The target is a bacterial YCII-related domain-containing protein.

Target sequence: MLYVLHAYDFTDEQALDRRLAARPHHFEGARQLKANGHFVMGGALLSPEGTMIGSMMVVDFEHEQALRQWLDAEPYVTGQVWEKIDIKPFRQADI

Starting nanobody, numbered sequentially along the chain: QVQLVESGGGLVQAGGSLRLSCAASGIDFSLYIMAWYRQDPGKQRALVARIFTKGSTPYDDSVKGRFTISRDNAKNTVHLQMNSLKPEDTAVYYCNANRTVYNEDYWGQGTQVTVSS

Computed backbone of the complex, before any changes:
Amino acid sequence: MLYVLHAYDFTDEQALDRRLAARPHHFEGARQLKANGHFVMGGALLSPEGTMIGSMMVVDFEHEQALRQWLDAEPYVTGQVWEKIDIKPFRQADI
Amino acid sequence: QVQLVESGGGLVQAGGSLRLSCAASGIDFSLYIMAWYRQDPGKQRALVARIFTKGSTPYDDSVKGRFTISRDNAKNTVHLQMNSLKPEDTAVYYCNANRTVYNEDYWGQGTQVTVSS
């Protein structure tokens, strides 16, 4: 099942520093997902001014519980980068 | 069952101090980001102070230097030391526990703080 995640960062003065510190581990996690066939796409969400405010990911997991268990170890979760995560089942358009 | 129980509210004169306490049960406390929010009549709850699991403590600008948030993971408690209180600090104060992955927000019932001039 595909899932789309919209994650939004904390907004305190140190939030960007935590994101930058966690980012190498986050990218390593994303490479492992891609190698295992679990990663479709992802990237940073930007403000209109071009600052990072969150993340979007499209991932493939058997069910939502498996995805949430994986998220417990996500560097942007354990590093207190993401404040909120919205998860929806996702169907890619046939175009 | 998760419970958050606030205490330490009351009536105090301007310039005085209060210490709010929140006792948590039914969660693995060290995994939760703890916060204090306030609510004015007819308004949404607003963040006052937050304490992250790794100890960072952001504050709303209106309370910086007057309020201090702290946590005791051994006792499953979070505290708000409120110094130099002003009449505009009058509100209901809520304890909050959050764990991002599950979008879990737990709330206490609130404690009234009233600052008289």
């Amino acid at each position: 099942m595909l899932y789309v995640l919209h994650a939004y960062d904390f907004t305190d003065e140190q939030a960007l520093d935590r994101r930058l510190a966690a980012r190498p581990h986050h990218f390593e996690g994303a490479r492992q997902l891609k190698a295992n066939g679990h990663f479709v796409m992802g990237g940073a969400l930007l403000s209109p001014e071009g600052t990072m405010i969150g993340s979007m990911m499209v991932v493939d997991f058997e069910h939502e519980q498996a995805l949430r268990q994986w998220l417990d170890a996500e560097p942007y979760v354990t590093g207190q980068v993401w404040e909120k995560i919205d998860i929806k089942p996702f169907r890619q358009a046939d175009i | 069952q998760v419970q958050l129980v606030e205490s330490g509210g009351g009536l105090v004169q301007a310039g005085g101090s209060l210490r709010l306490s929140c006792a948590a049960s039914g969660i693995d406390f060290s995994l939760y980001i703890m916060a204090w929010y306030r609510q004015d009549p007819g308004k949404q709850r607003a963040l006052v102070a937050r304490i992250f699991t790794k100890g960072s403590t952001p504050y709303d600008d209106s309370v910086k230097g007057r309020f201090t948030i702290s946590r005791d993971n051994a006792k499953n408690t979070v505290h708000l030391q409120m110094n130099s209180l002003k009449p505009e600090d009058t509100a209901v104060y809520y304890c909050n526990a959050n764990r991002t992955v599950y979008n879990e927000d737990y709330w206490g019932q609130g404690t009234q703080v009233t600052v008289s001039s």

All structures here were modelled, so every effect on binding is a prediction and not a measurement.

## Round 1: P58V and T100V

Pro58 in the binder's CDR2 rested against the target's Asp12. Thr100 in CDR3 lay along target residues Trp82 to Ile85, hydrogen bonding to the backbone of Trp82 and Glu83. With both mutated to valine, binding was expected to increase, and this variant became the template.

Val58 kept the Asp12 contact. Val100 gave up the hydrogen bonds and Trp82, stayed against Glu83, Lys84 and Ile85, and reached Val77. Elsewhere, the binder's Val101 gained contact with target Asp72, while its Lys54 lost a hydrogen bond to the backbone of target Thr78. Valine is nearly threonine's shape and may suit the nonpolar neighbours better, but either mutation could have supplied the gain.

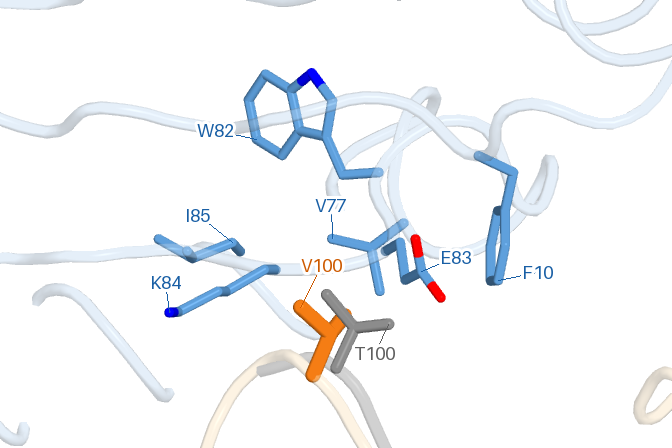
T100V, with the old side chain in gray, the new one in orange, and target residues including Val77, Glu83 and Ile85 in blue. Only one of the repeated predictions is pictured each time, with dashes for its possible hydrogen bonds; the text follows the consensus of the predictions, so the two can differ.

## Round 2: N98R

Asn98 in CDR3 only grazed the target's Glu83. When N98R was put into the binder, predicted affinity rose, and the mutation was carried forward.

Arg98 formed a salt bridge with Glu83, although the binder's Val100 slipped away from target Val77. The longer, positive side chain probably helped by making a real contact where asparagine had fallen short.

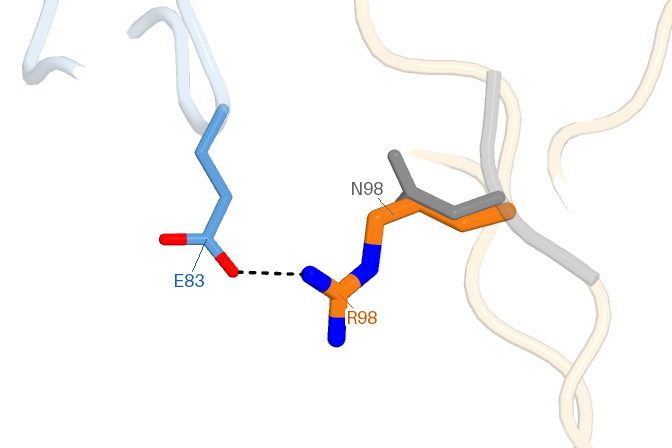
N98R beside the target's Glu83.

## Round 3: Y102D

Tyr102 in CDR3 leaned on Arg68 and Asp72 of a target helix and hydrogen bonded to Asp72. The computed verdict on Y102D was detrimental, so tyrosine stayed.

Asp102 found no stable partner. The binder's Val101 lost Arg68, and Arg98 traded its Glu83 salt bridge for a backbone hydrogen bond, while Ile33 and Thr53 settled against target Gln80. Aspartate presumably could not replace the ring's surface, and it brought negative charge toward Asp72.

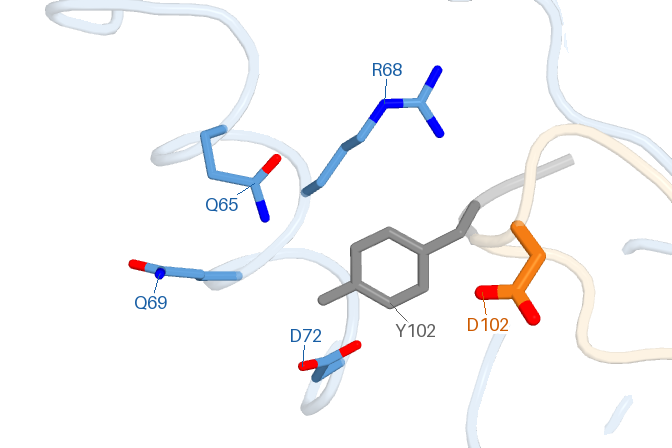
Y102D with the target's Gln65, Arg68, Gln69 and Asp72.

## Round 4: T53N

Thr53 in CDR2 hydrogen bonded to Gln80 in a target loop. T53N yielded a binder predicted to be equivalent to the template, and it was not kept.

Asn53 merely brushed Gln80. That the bond could go without a clear cost suggests it contributed little, as is common where water can substitute.

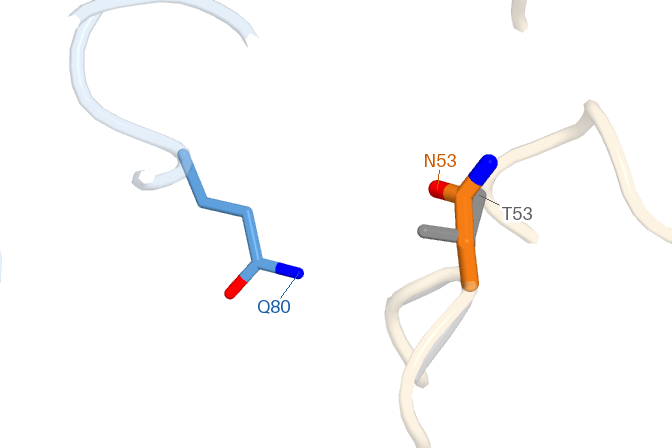
T53N next to the target's Gln80.

## Round 5: R98E

The binder's Arg98 was paired with the target's Glu83. With R98E, binding was expected to decrease, and the template was unchanged.

Glu98 still touched Glu83, but now two negative charges sat together, the likeliest cause of the loss. The binder's Val100 regained target Trp82, while Tyr102 lost its packing against Asp72.

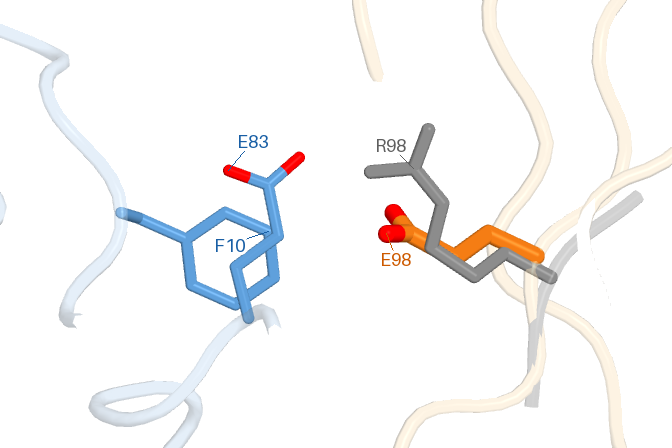
R98E with the target's Phe10 and Glu83.

## Round 6: K54N and S56G

Lys54 and Ser56 in CDR2 each made only glancing contact with the target's Gln80. When K54N and S56G went in together, modelled affinity rose, and both joined the template.

Asn54 remained marginal to Gln80, and Gly56 had no lasting contact, so the contacts do not explain the gain. Asparagine and glycine both accommodate tight turns and might have eased the loop's conformation, but neither was tested alone.

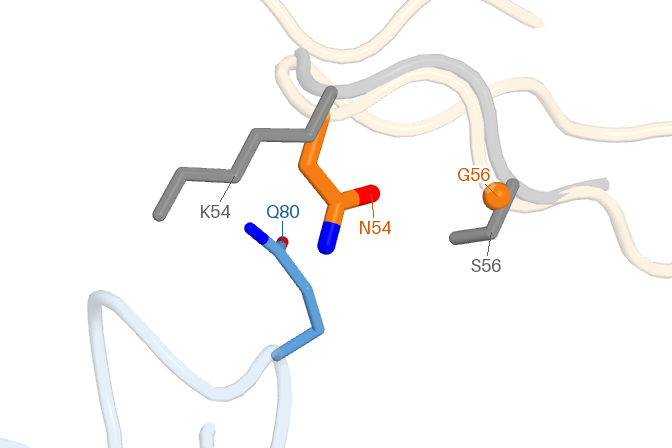
K54N and S56G near the target's Gln80.

## Round 7: R98L

Arg98 in CDR3 still held its salt bridge to the target's Glu83. R98L was computed to be beneficial, and leucine was carried forward.

Leu98 gave up the salt bridge and settled against target Phe10, a ring already contacted by the binder's Ile33, Arg50 and Phe52. Val100 also recovered target Trp82. Covering more of that ring was apparently worth more than the charge pair, perhaps because charged groups pay heavily to shed water. Arginine had beaten asparagine and glutamate without being the best use of the position.

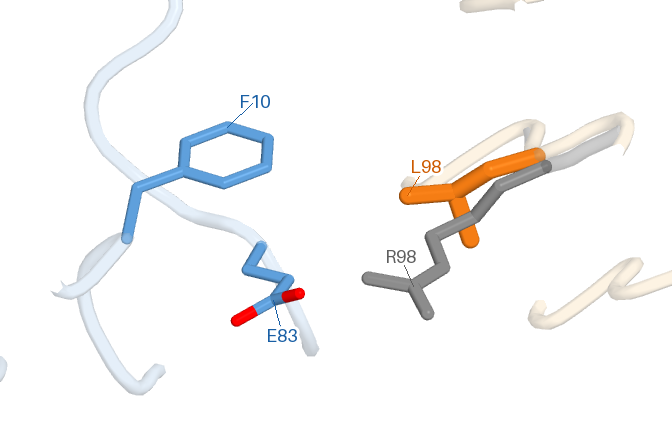
R98L with the target's Phe10 and Glu83.

## Round 8: V100Y

Val100 in CDR3 lay against the target's Trp82 and the strand residues Glu83, Lys84 and Ile85. V100Y yielded a far looser predicted binder and was dropped.

The variant could not be placed reliably on the target, so its contacts are unknown. A site that accepted threonine and valine probably had no room for an aromatic ring.

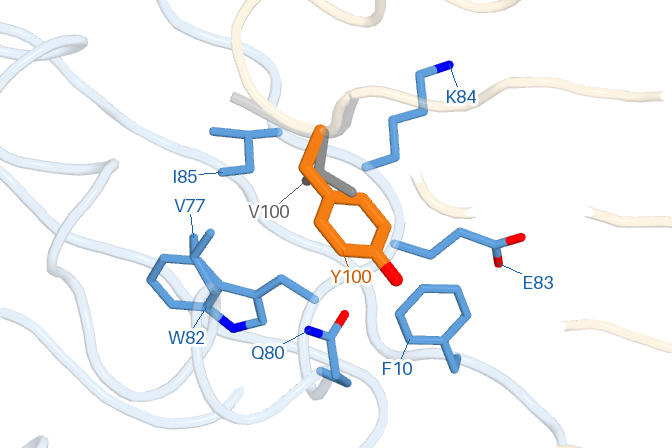
V100Y laid onto the template's pose, among target residues including Trp82, Glu83, Lys84 and Ile85.

## Round 9: V101I

Val101 in CDR3 nestled against the target's Arg68, Leu71 and Val77, and its backbone hydrogen bonded to Arg68. With V101I, binding was expected to stay level, and valine remained.

Ile101 preserved the hydrogen bond and the Leu71 and Val77 contacts, exchanging packing on Arg68 for Asp72. The neighbouring Val100 lost target Lys84. One extra carbon on a similarly branched side chain seemed to be tolerated without adding anything.

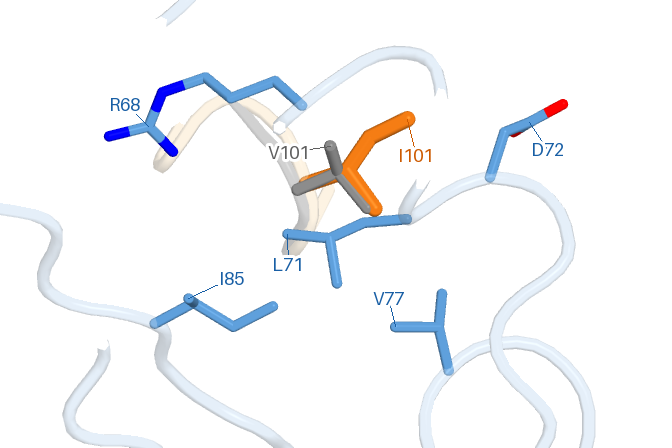
V101I with the target's Arg68, Leu71, Asp72, Val77 and Ile85.

## Round 10: V101M

The binder's Val101, in its niche between target Arg68, Leu71 and Val77, was next mutated to methionine. Predicted affinity fell sharply, and the template stood.

Met101 kept all three partners and the backbone hydrogen bond. Val100 lost target Lys84, but that had also happened harmlessly with isoleucine, so the contacts do not account for the drop. The site may prefer a compact, beta-branched residue to a long, flexible one.

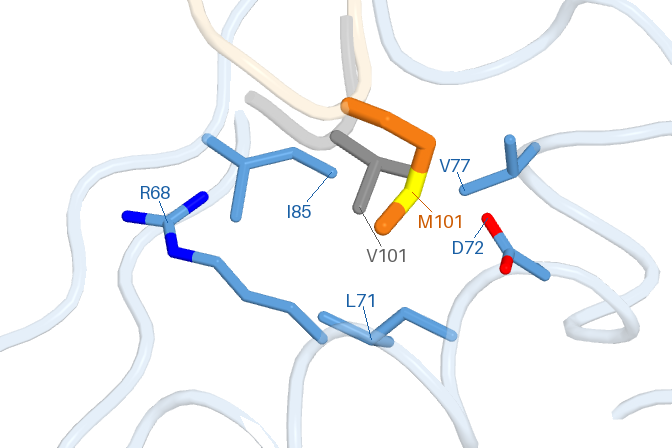
V101M with the target's Arg68, Leu71, Asp72, Val77 and Ile85.

## Round 11: F52Y and R99L

Phe52 in CDR2 touched the target's Phe10, Arg18 and Gln80, and Arg99 in CDR3 made a salt bridge to target Asp72. The computed verdict on F52Y with R99L was strongly detrimental, and neither was kept.

No dependable binding mode emerged. Leucine could not pair with Asp72, and the added hydroxyl at position 52 might have been crowded, but this round could not separate the two effects.

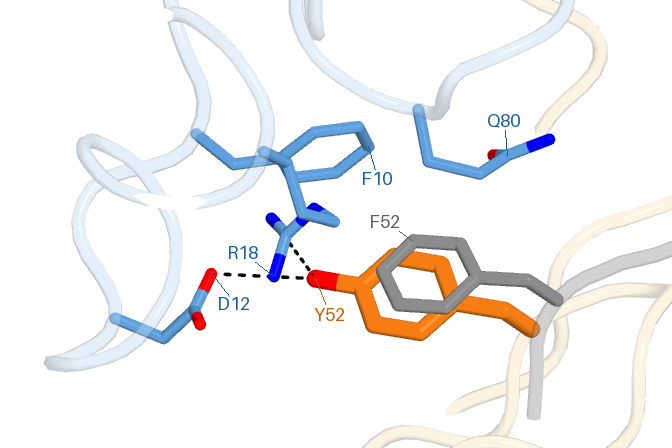
F52Y with the target's Phe10, Asp12, Arg18 and Gln80.

## Round 12: T53V

Thr53 in CDR2 still hydrogen bonded to the target's Gln80. T53V yielded a binder modelled as about equal to the template, so threonine was retained.

Val53 had no persistent target contact. With both a polar and a nonpolar replacement now giving up the bond at no evident cost, this position looked permissive.

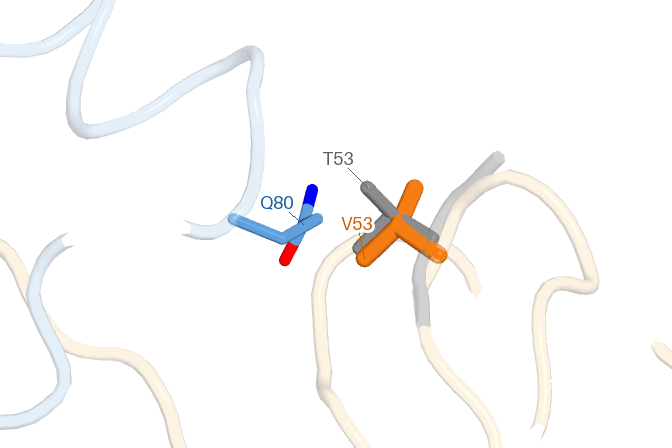
T53V next to the target's Gln80.

## Round 13: R50S and F52P

In CDR2, Arg50 lay against the target's Phe10 and formed a salt bridge with Glu83, while Phe52 contacted Phe10, Arg18 and Gln80. With R50S and F52P together, binding was expected to decrease, and the pair was discarded.

Ser50 hydrogen bonded to Gln80, and Pro52 touched only that residue. The binder's Ile33 also reached Gln80, and Val58 moved from target Asp12 to Arg18. These new contacts probably could not repay the loss of the salt bridge and of two large side chains around Phe10, though each mutation's share is unknown.

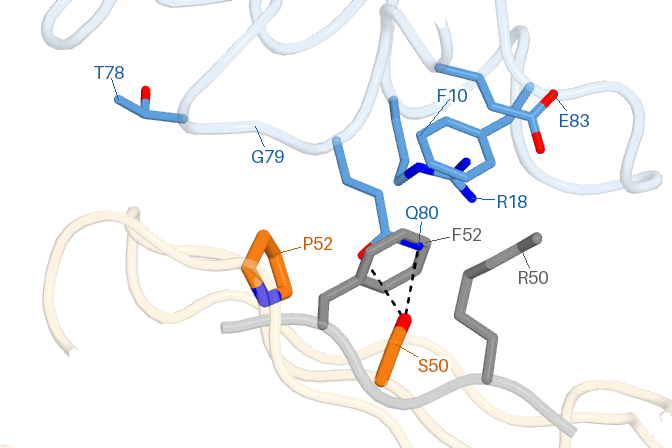
R50S and F52P with target residues including Phe10, Arg18, Gln80 and Glu83.

## Round 14: Y102D

Y102D was tried again on the current template, where the binder's Tyr102 rested on target Arg68 and hydrogen bonded to Asp72. This time predicted affinity fell steeply, and tyrosine again stayed.

Asp102 scarcely reached Arg68, and the losses spread along CDR3: Val100 left target Lys84, Val101 lost its packing against Arg68, and Asn103 lost its hydrogen bond to the Ile85 backbone. The tyrosine seemed to help seat the whole loop, which a nominally complementary charge near Arg68 could not do.

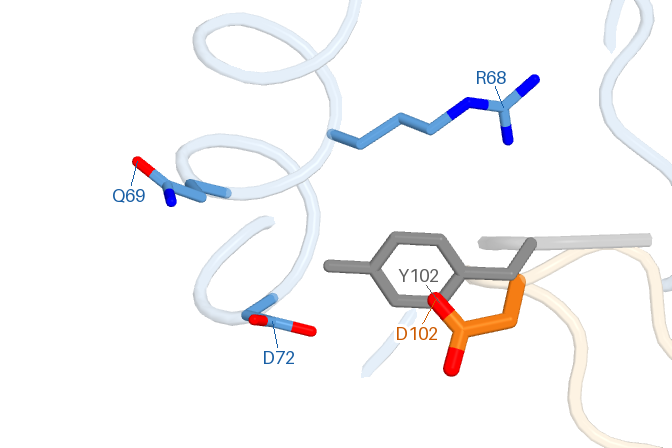
Y102D with the target's Arg68, Gln69 and Asp72.

## Round 15: R99Y

Arg99 in CDR3, the salt-bridge partner of the target's Asp72, was now mutated alone. R99Y was computed to be severely detrimental and was not adopted.

The model gave no trustworthy placement for this variant. Tyrosine has neither arginine's charge nor its flexibility, so the pairing with Asp72 was probably important. Losing it could also have been enough to explain round 11.

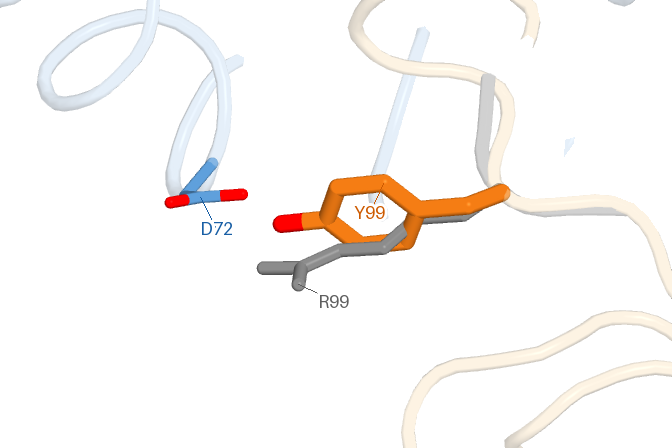
R99Y laid onto the template's pose, beside the target's Asp72.

## Round 16: E104L

Glu104 in CDR3 had no regular contact with the target. E104L yielded a binder predicted to match the template and was left out.

Leu104 found no partner either, and although the binder's Val100 lost target Trp82 and Lys84, there was no clear penalty. Added hydrophobicity presumably offered nothing with no target surface in reach.

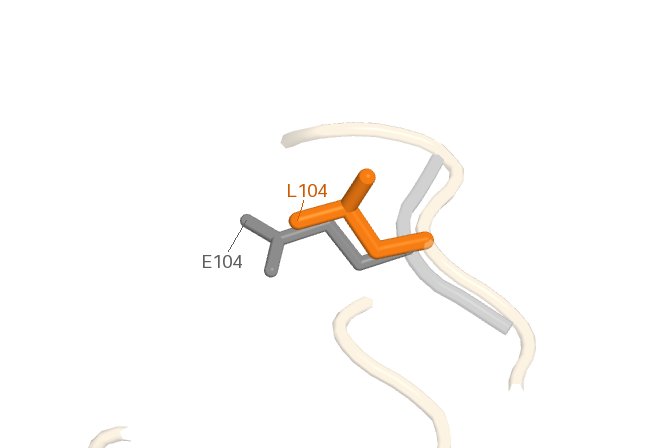
E104L, with no target residue close enough to be drawn.

## Round 17: L98M and R99G

In CDR3, Leu98 touched the target's Phe10 and Arg99 paired with Asp72. With L98M and R99G, binding was expected to decrease greatly, and the template was retained.

The variant's position on the target was too uncertain to read contacts from. Glycine removed the charge and may have made the loop floppier. As in every variant lacking Arg99, the pose became unreliable, so methionine at 98 could not be judged separately.

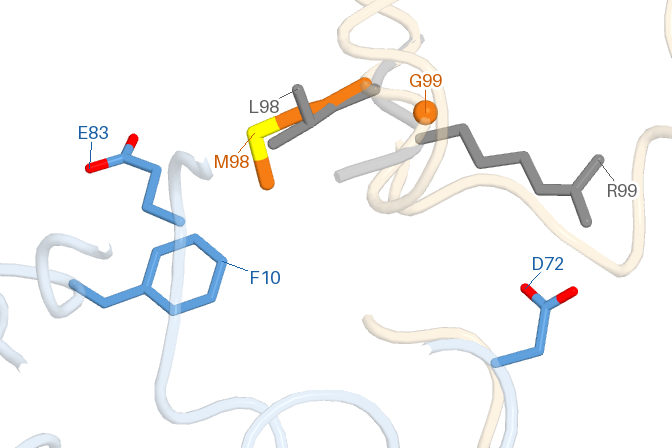
L98M and R99G laid onto the template's pose, with the target's Phe10, Asp72 and Glu83.

## Round 18: I33L

Ile33 in CDR1 sat against the target's Phe10. When I33L was put into the binder, modelled affinity fell, so isoleucine stayed.

Leu33 still touched Phe10, leaving no change of partners to explain the result. Moving the side chain's branch point may have worsened the fit against the ring.

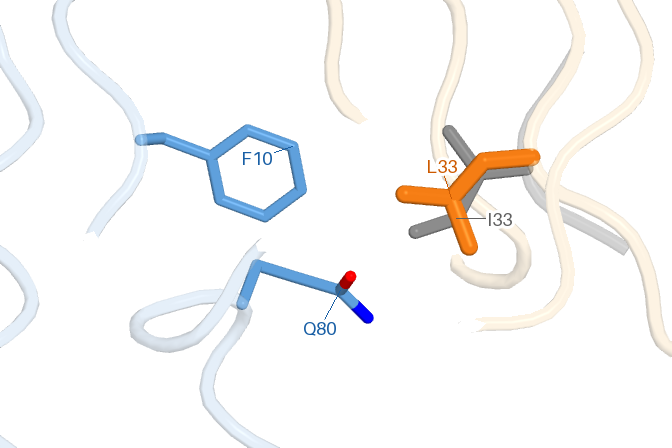
I33L with the target's Phe10 and Gln80.

## Round 19: F52I and L98I

Phe52 in CDR2 and Leu98 in CDR3 both contacted the target's Phe10, with Phe52 also reaching Arg18 and Gln80. The computed verdict on F52I with L98I was strongly detrimental, and neither was carried forward.

Ile98 stayed on Phe10, but Ile52 retained only Gln80. The binder's Ile33 shifted from Phe10 to Gln80, and Arg50 left target Glu83 for a salt bridge with Asp12, coming close to the like-charged Arg18. The cluster around Phe10 appeared to come apart, plausibly for want of the aromatic ring, although L98I may have contributed.

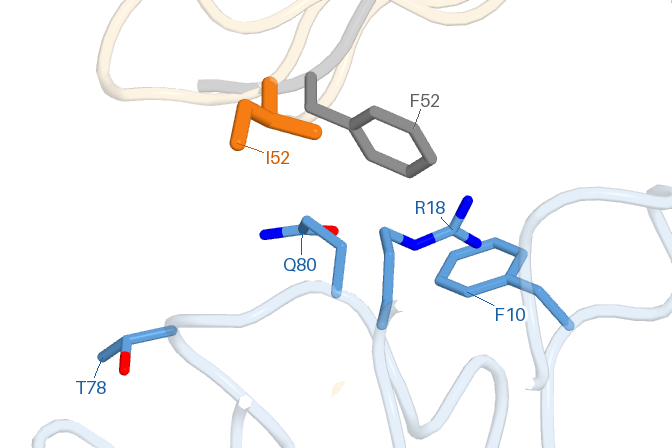
F52I with the target's Phe10, Arg18, Thr78 and Gln80.

## What this target wants from a binder

The best design was the template from round 7, carrying K54N, S56G, P58V, N98L and T100V relative to the start. It was predicted to bind far better than the starting nanobody, with a confidently modelled interface.

Final sequence: QVQLVESGGGLVQAGGSLRLSCAASGIDFSLYIMAWYRQDPGKQRALVARIFTNGGTVYDDSVKGRFTISRDNAKNTVHLQMNSLKPEDTAVYYCNALRVVYNEDYWGQGTQVTVSS

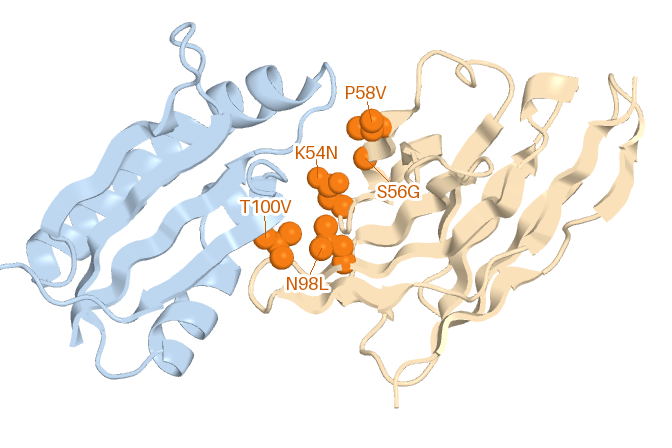
The final complex, with the target in pale blue, the binder in pale orange and the side chains that differ from the start as orange spheres.

The predictions favor close, largely nonpolar cover of the target's Phe10. In the binder that means isoleucine rather than leucine at 33, and leucine at 98, where it outdid a salt bridge to Glu83. Arg50 and Phe52 complete this cluster, with Arg50 also pairing with Glu83, and both look worth keeping, though neither was mutated alone.

In CDR3, they favor arginine at 99 and tyrosine at 102, both engaging target Asp72. Position 100 suits a small branched residue against target Trp82 to Ile85, and position 101 suits valine or isoleucine against Leu71 and Val77. Binder positions 53 and 104 appear tolerant, while the gains involving 54, 56, 58 and 100 came only in pairs.

The changes to avoid, on these predictions, are removing Arg99, placing acids at 98 or 102, putting a bulky ring at 100 or methionine at 101, and thinning the cluster around the target's Phe10.